# An antibody Fv against human group IID secretory phospholipase A2

The starting design was an antibody Fv that sat across helices and loops from both ends of its target's chain.

Target, human group IID secretory phospholipase A2: GILNLNKMVKQVTGKMPILSYWPYGCHCGLGGRGQPKDATDWCCQTHDCCYDHLKTQGCSIYKDYYRYNFSQGNIHCSDKGSWCEQQLCACDKEVAFCLKRNLDTYQKRLRFYWRPHCRGQTPGC

Starting design: VH: EVQLVQSGAEVKKPGESLKISCKGSGYSILYSLIGWVRQMPGKGLEWMGLILHFFLESEYSPSFQGQVTISADKSITTAYLQWSSLKASDTAMYYCARRDPESYPNDLSWGQGTLVTVSS VL: DIVMTQTPLSSPVTLGQPASISCRSSQSLTEDDGYNALSWLQQRPGQPPRLLIYEATKPLSGVPDRFSGSGAGTDFTLKISRVEAEDVGVYYCMQLLTAPHTFGGGTKVEIK

Here is the predicted structure of the unmutated complex.
Amino acid sequence: GILNLNKMVKQVTGKMPILSYWPYGCHCGLGGRGQPKDATDWCCQTHDCCYDHLKTQGCSIYKDYYRYNFSQGNIHCSDKGSWCEQQLCACDKEVAFCLKRNLDTYQKRLRFYWRPHCRGQTPGC
Amino acid sequence: EVQLVQSGAEVKKPGESLKISCKGSGYSILYSLIGWVRQMPGKGLEWMGLILHFFLESEYSPSFQGQVTISADKSITTAYLQWSSLKASDTAMYYCARRDPESYPNDLSWGQGTLVTVSS
Amino acid sequence: DIVMTQTPLSSPVTLGQPASISCRSSQSLTEDDGYNALSWLQQRPGQPPRLLIYEATKPLSGVPDRFSGSGAGTDFTLKISRVEAEDVGVYYCMQLLTAPHTFGGGTKVEIK
Repeated sequence: GILNLNKMVKQVTGKMPILSYWPYGCHCGLGGRGQPKDATDWCCQTHDCCYDHLKTQGCSIYKDYYRYNFSQGNIHCSDKGSWCEQQLCACDKEVAFCLKRNLDTYQKRLRFYWRPHCRGQTPGC
Repeated sequence: EVQLVQSGAEVKKPGESLKISCKGSGYSILYSLIGWVRQMPGKGLEWMGLILHFFLESEYSPSFQGQVTISADKSITTAYLQWSSLKASDTAMYYCARRDPESYPNDLSWGQGTLVTVSS
Repeated sequence: DIVMTQTPLSSPVTLGQPASISCRSSQSLTEDDGYNALSWLQQRPGQPPRLLIYEATKPLSGVPDRFSGSGAGTDFTLKISRVEAEDVGVYYCMQLLTAPHTFGGGTKVEIK
């Protein structure tokens, strides 16, 4: 669920609060349209695609709770949950590490970016 | 239509605690950012901090870090501003404000204000 | 934090005459696509602030034609072409480029 994502992002990025990414740019947070603004925003676009795929497979992405361990800077998703839970954990793991890899180009000006001004072609999945 | 209704005026003494509220309606609480703004008598507007209601995550302006607590209750769509020990210098009008990019262009909504008076 | 500086602090005007309010930011508020992250707020006596102008130049629906915004980069202006009694109040600019969003110090418009 979303509480899983919040906790995982804090662990992986070294305590970046969810408010640093919700909202951010054109794709981090709810909805998404237009060209991603930077590499961090691309992480979120990819994550949105990951969630959309799970929705088409019948997963309840907002309700499914998954288990994982954070150890030595790594995320280990449990193999004991449902297929949806395992895939949701994988989606969240990917975005958390993508956000970490792109901390050096994180832009404070894109926090609370004005979504109606997100322009250009919305990337496909 | 988005409406923000704040709790009524308060008259308090220094050292007392206080919790004022901002109840929202006509919007999805999951994605709302609620901010608190102080306006001291005869002065301008100051952001105190904000909360993302869904995650119960708060962020404070440096001037207000440790001076107040911003919190929320997801079940009743209400945000709170709280002091553990009021000072006379806390006398001010306090506004809550909601910013929602999905309400463009009218994306900033204000409560009616709560006057807090702290005097001996 | 982005510092917002408003001038004048007070603008007493004769009814029906123009008023002009200046706002300067410590850094550009203009995005590379031309978006201006600046709003003007009006606070009438005894009332909460309300949005008047967004994106530096665009009036909110219902705002009278006598209000206009202009500017880009670091310099912005709000003009009232013919001040009416109902325009009395304090006007604030607010930057929306980066958090924390910050306000100008305010300009009091009053009838002399």

All structures and binding effects described here were computed, not measured. Binder residues carry H: or L: for the heavy or light chain, target residues have no prefix, and numbering is sequential along each chain.

CDR-H2 covered a hydrophobic patch around Ile18, Leu19 and Trp22, flanked by salt bridges from H:Glu57 to Lys10 and H:Glu59 to Arg111. CDR-H1 reached Leu30 and Phe112, CDR-H3 gathered around Trp114, and the light chain met Arg109, Phe112, Trp114 and His117.

## The heavy-chain loops

The first variant, H:S103A in CDR-H3, ranked slightly better and became the running best. Neither side chain held a steady contact, but neighbouring H:Glu102 gained a salt bridge to Arg33, so removing the hydroxyl may have acted through the loop's conformation.

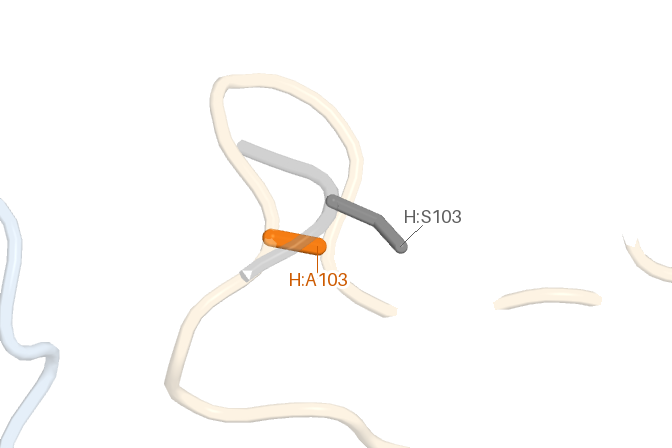
H:S103A has no target residue near enough to draw; close-ups show old side chains in gray, new ones in orange and target residues in blue. The close-ups each come from a single predicted structure, whose polar contacts are dashed; only those that persist from model to model count as bonds in the text.

With H:L30F + H:E57M + H:E102D + L:Y35K, predicted binding was far weaker. The Fv could no longer be placed reliably, leaving only the old contacts to interpret. Methionine could not reproduce H:Glu57's salt bridge to Lys10, aspartate shortened the reach toward Arg33, and lysine removed a ring that had lain against Trp114 and His117. H:Leu30, which had grazed Trp22 and Leu30, also became bulkier. Any of these could have contributed.

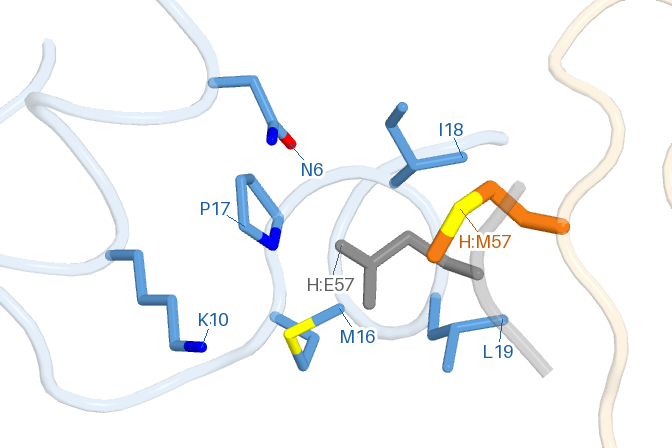
H:E57M is shown with Lys10, Ile18, Leu19 and their neighbours.

H:F55E alone was predicted to be severely damaging. This CDR-H2 phenylalanine had rested against Ile2, Asn6, Ile18 and Trp22, and the variant gave no trustworthy pose. Probably this largely nonpolar patch could not compensate a carboxylate for its lost water.

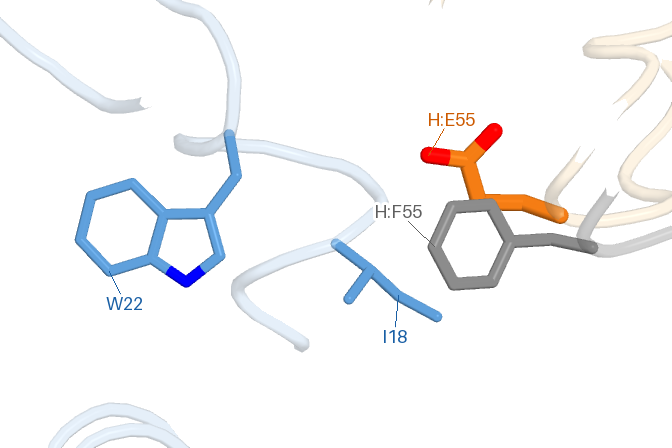
H:F55E is shown near Ile18 and Trp22, with the old binder superimposed on the new pose.

Computed binding went up with H:P101L + H:E102L + L:H101Y, and all three were carried forward. Where proline had only brushed the target, H:Leu101 packed against Pro23 and Phe112 and formed a main-chain hydrogen bond with the backbone of Arg115. Leucine offers both nonpolar reach and the amide hydrogen that proline lacks, which may explain the fit. H:Leu102 traded the Arg33 salt bridge for packing against Arg115, while L:Tyr101, like the histidine, skimmed Phe112.

Elsewhere, H:Tyr31 shifted its packing from Leu30 to Pro23 and hydrogen-bonded to the Leu30 backbone, H:Leu52 exchanged Trp22 for Ile18, and H:Leu50 left Leu19. No single replacement could be credited.

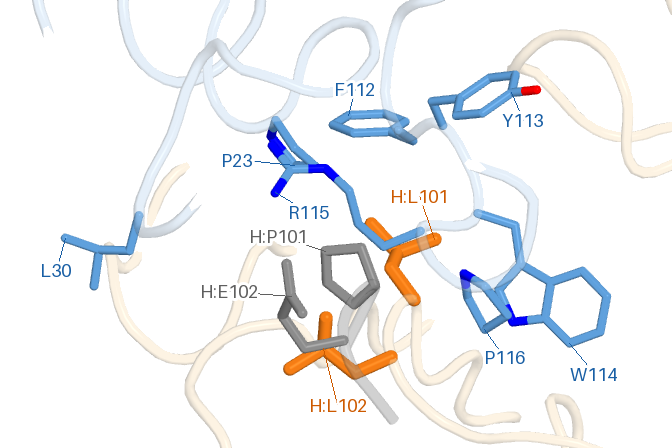
H:P101L + H:E102L are shown among target residues including Pro23, Phe112 and Arg115.

## Around Phe112, Trp114 and His117

H:S58A + H:N106F + L:E31D + L:A37Y ranked better and became the running best. Two previously unengaged positions now reached the target: H:Phe106 in CDR-H3 lay against Trp114, and L:Tyr37 in CDR-L1 packed against His117 and hydrogen-bonded to it. These rings perhaps outweighed the losses, for the shorter L:Asp31 gave up a salt bridge to Arg109 and L:Tyr35 left Trp114. H:Ala58 stayed at the fringe of Leu19.

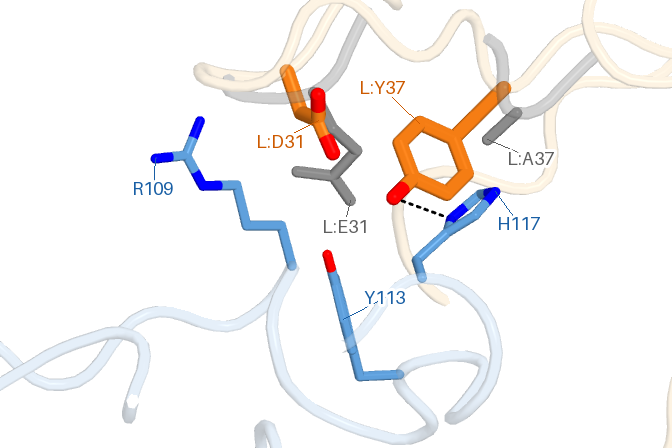
L:E31D + L:A37Y are shown with Arg109, Tyr113 and His117.

H:I29V + H:Y104V left predicted binding about the same and was not kept. Neither residue at H:29 engaged the target, while H:Val104 retained Pro116 but lost Trp114. The tyrosine's contact with that indole therefore seemed dispensable.

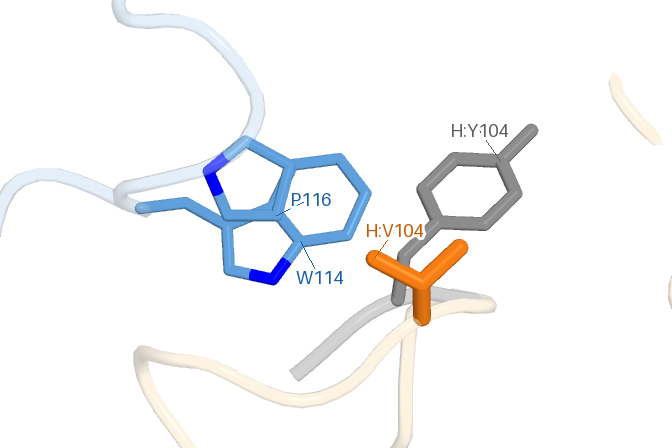
H:Y104V is shown beside Trp114 and Pro116.

H:L33I + H:F54Q was predicted to be advantageous, and the pair joined the running best. H:Ile33 in CDR-H1 met Phe112 as leucine had. H:Phe54 in CDR-H2 had by then lost its initial contact with Ile2, and glutamine found no steady partner either. H:Leu30 gained packing against Trp22, but L:Tyr37 lost both interactions with His117. The contacts did not clearly explain the gain.

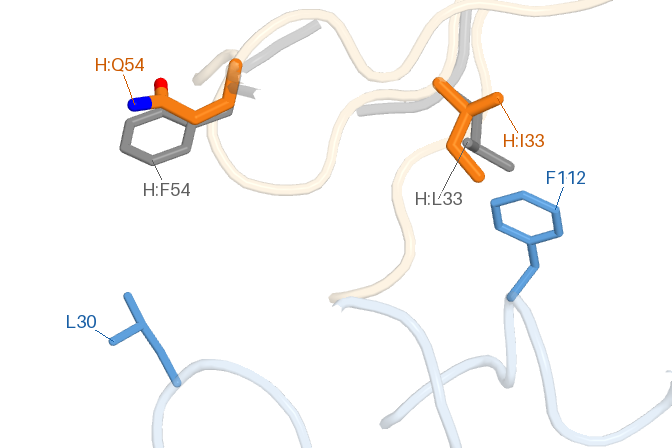
H:L33I + H:F54Q are shown with the target's Leu30 and Phe112.

## CDR-L3 and the basic stretch

The ranking hardly moved with L:T98V + L:A99T, so the running best stood. L:Val98 lay against Lys108 and Arg109 just as the similarly shaped threonine had, suggesting that the hydroxyl mattered little. L:Thr99 turned alanine's glancing contacts into a hydrogen bond to Arg111 and packing against Phe112, without evident benefit.

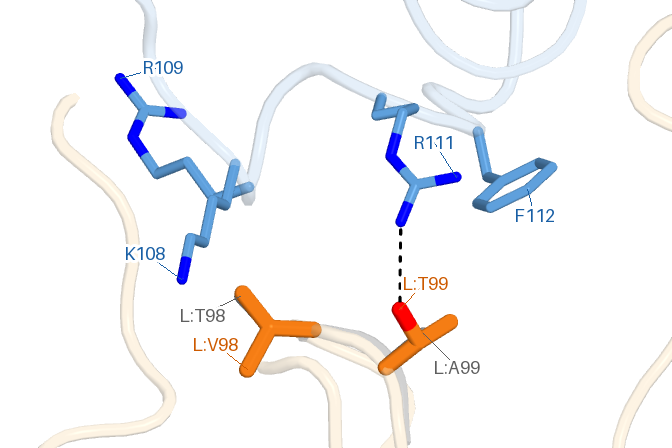
L:T98V + L:A99T are shown with Lys108, Arg109, Arg111 and Phe112.

For H:S32T + H:P105E + L:A99T, computed binding went down. The replaced positions kept their marginal roles: H:32 had no steady partner, H:105 grazed Trp114, and L:99 grazed Arg111 and Phe112. In CDR-H1, however, H:Leu30 came away from Trp22 and Leu30, and H:Tyr31 moved from Trp22 to Pro23. A branched threonine next door, or losing proline's constraint in CDR-H3, might have disturbed that loop.

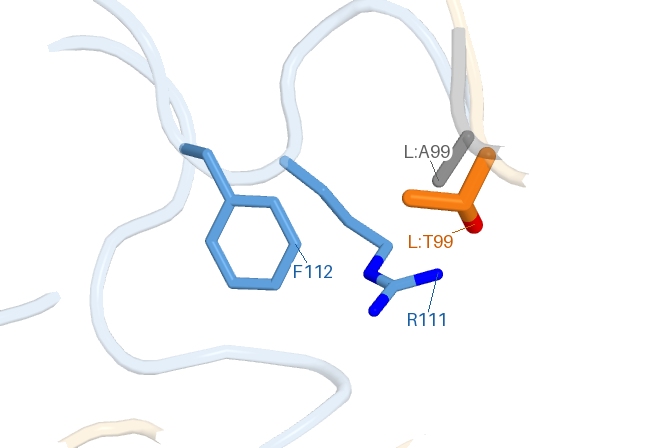
L:A99T, one of this variant's three replacements, is shown near Arg111 and Phe112.

On its own, L:A99T was predicted to be tolerated, with no real gain, and was not adopted. The Arg111 hydrogen bond and Phe112 packing reappeared, and L:Tyr35 gained packing against Arg119. This pointed to the heavy-chain replacements, alone or in combination with it, as the likelier cause of the preceding decline.

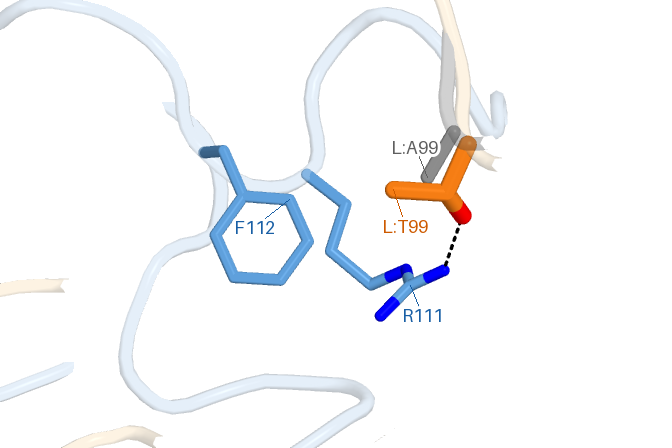
The single replacement L:A99T is shown with Arg111 and Phe112.

L:P59R + L:L97Y ranked about level with the running best, which was retained. Position L:59 in CDR-L2 had no steady contact either way, and tyrosine at L:97 leaned on Arg109 as leucine had. L:Tyr37 regained packing against His117. Arg109 apparently accepted either an aliphatic or an aromatic neighbour.

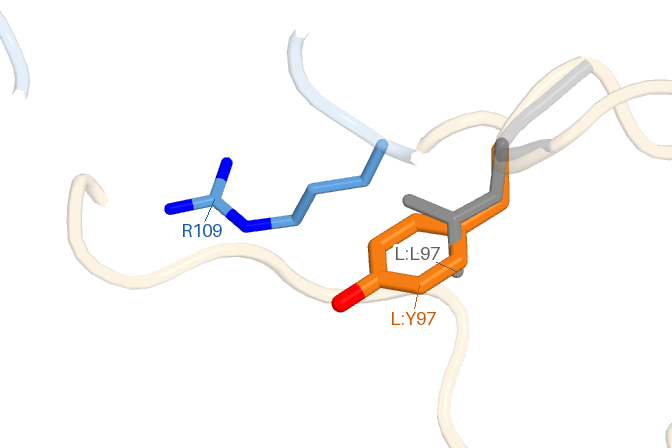
L:L97Y is shown beside Arg109.

With L:Y54W + L:T98Q, computed binding was essentially unchanged, and neither was kept. The larger framework residue L:Trp54 reached Trp114, which tyrosine had not, and L:Tyr37 recovered both His117 interactions. Meanwhile L:Gln98 held Lys108 but lost Arg109, and H:Tyr31 lost Trp22. Gains and losses may have cancelled.

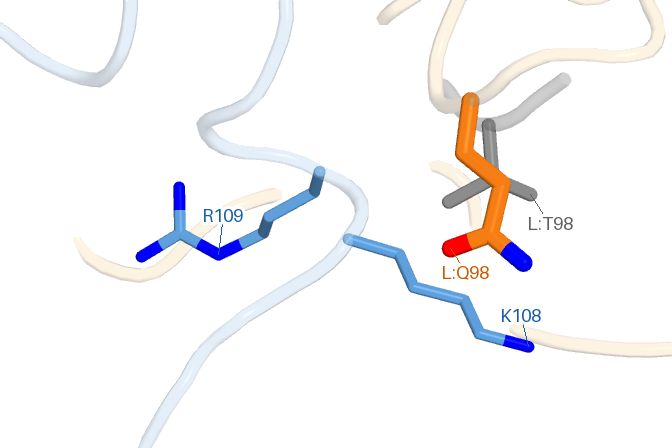
L:T98Q is shown with Lys108 and Arg109.

## CDR-H3 and the interface rim

H:L101I + H:Y104I + L:E55Q ranked much the same and was set aside. H:Ile101 preserved leucine's packing and backbone hydrogen bond, adding contact with Arg115. H:Ile104, like valine earlier, kept Pro116 but not Trp114. In CDR-L2, L:Gln55 only brushed His117, where glutamate had packed and hydrogen-bonded, and L:Thr98 lost Arg109. Those losses were presumably small or offset.

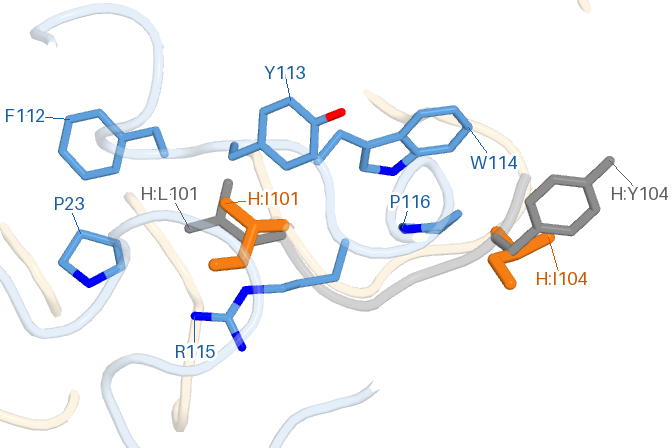
H:L101I + H:Y104I are shown with Pro23 and the stretch from Phe112 to Pro116.

H:S28D + L:A99T made no appreciable difference to predicted binding and was not carried forward. Neither serine nor aspartate at H:28 engaged the target. L:Thr99 again bonded to Arg111 and met Phe112, while H:Tyr31 lost Trp22 and its bond to the Leu30 backbone, and H:Leu102 left Arg115.

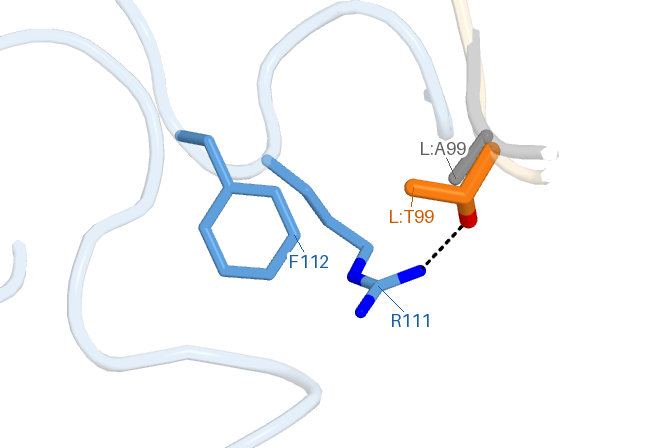
L:A99T, here paired with H:S28D, is shown against Arg111 and Phe112.

## The whole interface

The best design overall ranked far better than the start. It carried H:L33I + H:F54Q + H:S58A + H:P101L + H:E102L + H:S103A + H:N106F + L:E31D + L:A37Y + L:H101Y.

Final design: VH: EVQLVQSGAEVKKPGESLKISCKGSGYSILYSIIGWVRQMPGKGLEWMGLILHQFLEAEYSPSFQGQVTISADKSITTAYLQWSSLKASDTAMYYCARRDLLAYPFDLSWGQGTLVTVSS VL: DIVMTQTPLSSPVTLGQPASISCRSSQSLTDDDGYNYLSWLQQRPGQPPRLLIYEATKPLSGVPDRFSGSGAGTDFTLKISRVEAEDVGVYYCMQLLTAPYTFGGGTKVEIK

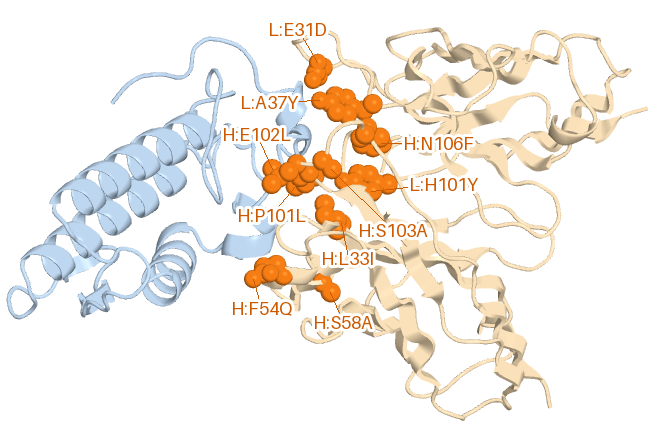
The final complex is shown with the target in pale blue, the binder in pale orange and side chains that differ from the start as orange spheres.

The predictions favored nonpolar coverage of two patches. Over Ile18, Leu19 and Trp22, that meant aromatic H:Phe55 and H:Tyr31 with aliphatic H:Leu30 and H:Leu52. From Phe112 to Pro116, it meant aliphatic residues at H:33, H:50 and H:102, a ring at H:106 against Trp114, and leucine or isoleucine at H:101, bonded backbone to backbone with Arg115. Several of these arrived in groups, so their individual worth remained uncertain, while H:104 accepted aromatic or branched side chains.

Around those patches, the favored design offered acidic partners: H:Glu59 for Arg111, L:Asp32 for Arg109 and L:Asp33 for Lys37. Extra contacts from CDR-L3 brought no clear predicted reward. The predictions argued against changes that loosened H:Leu30 and its loop from the target and, most clearly, against an acidic side chain in place of H:Phe55.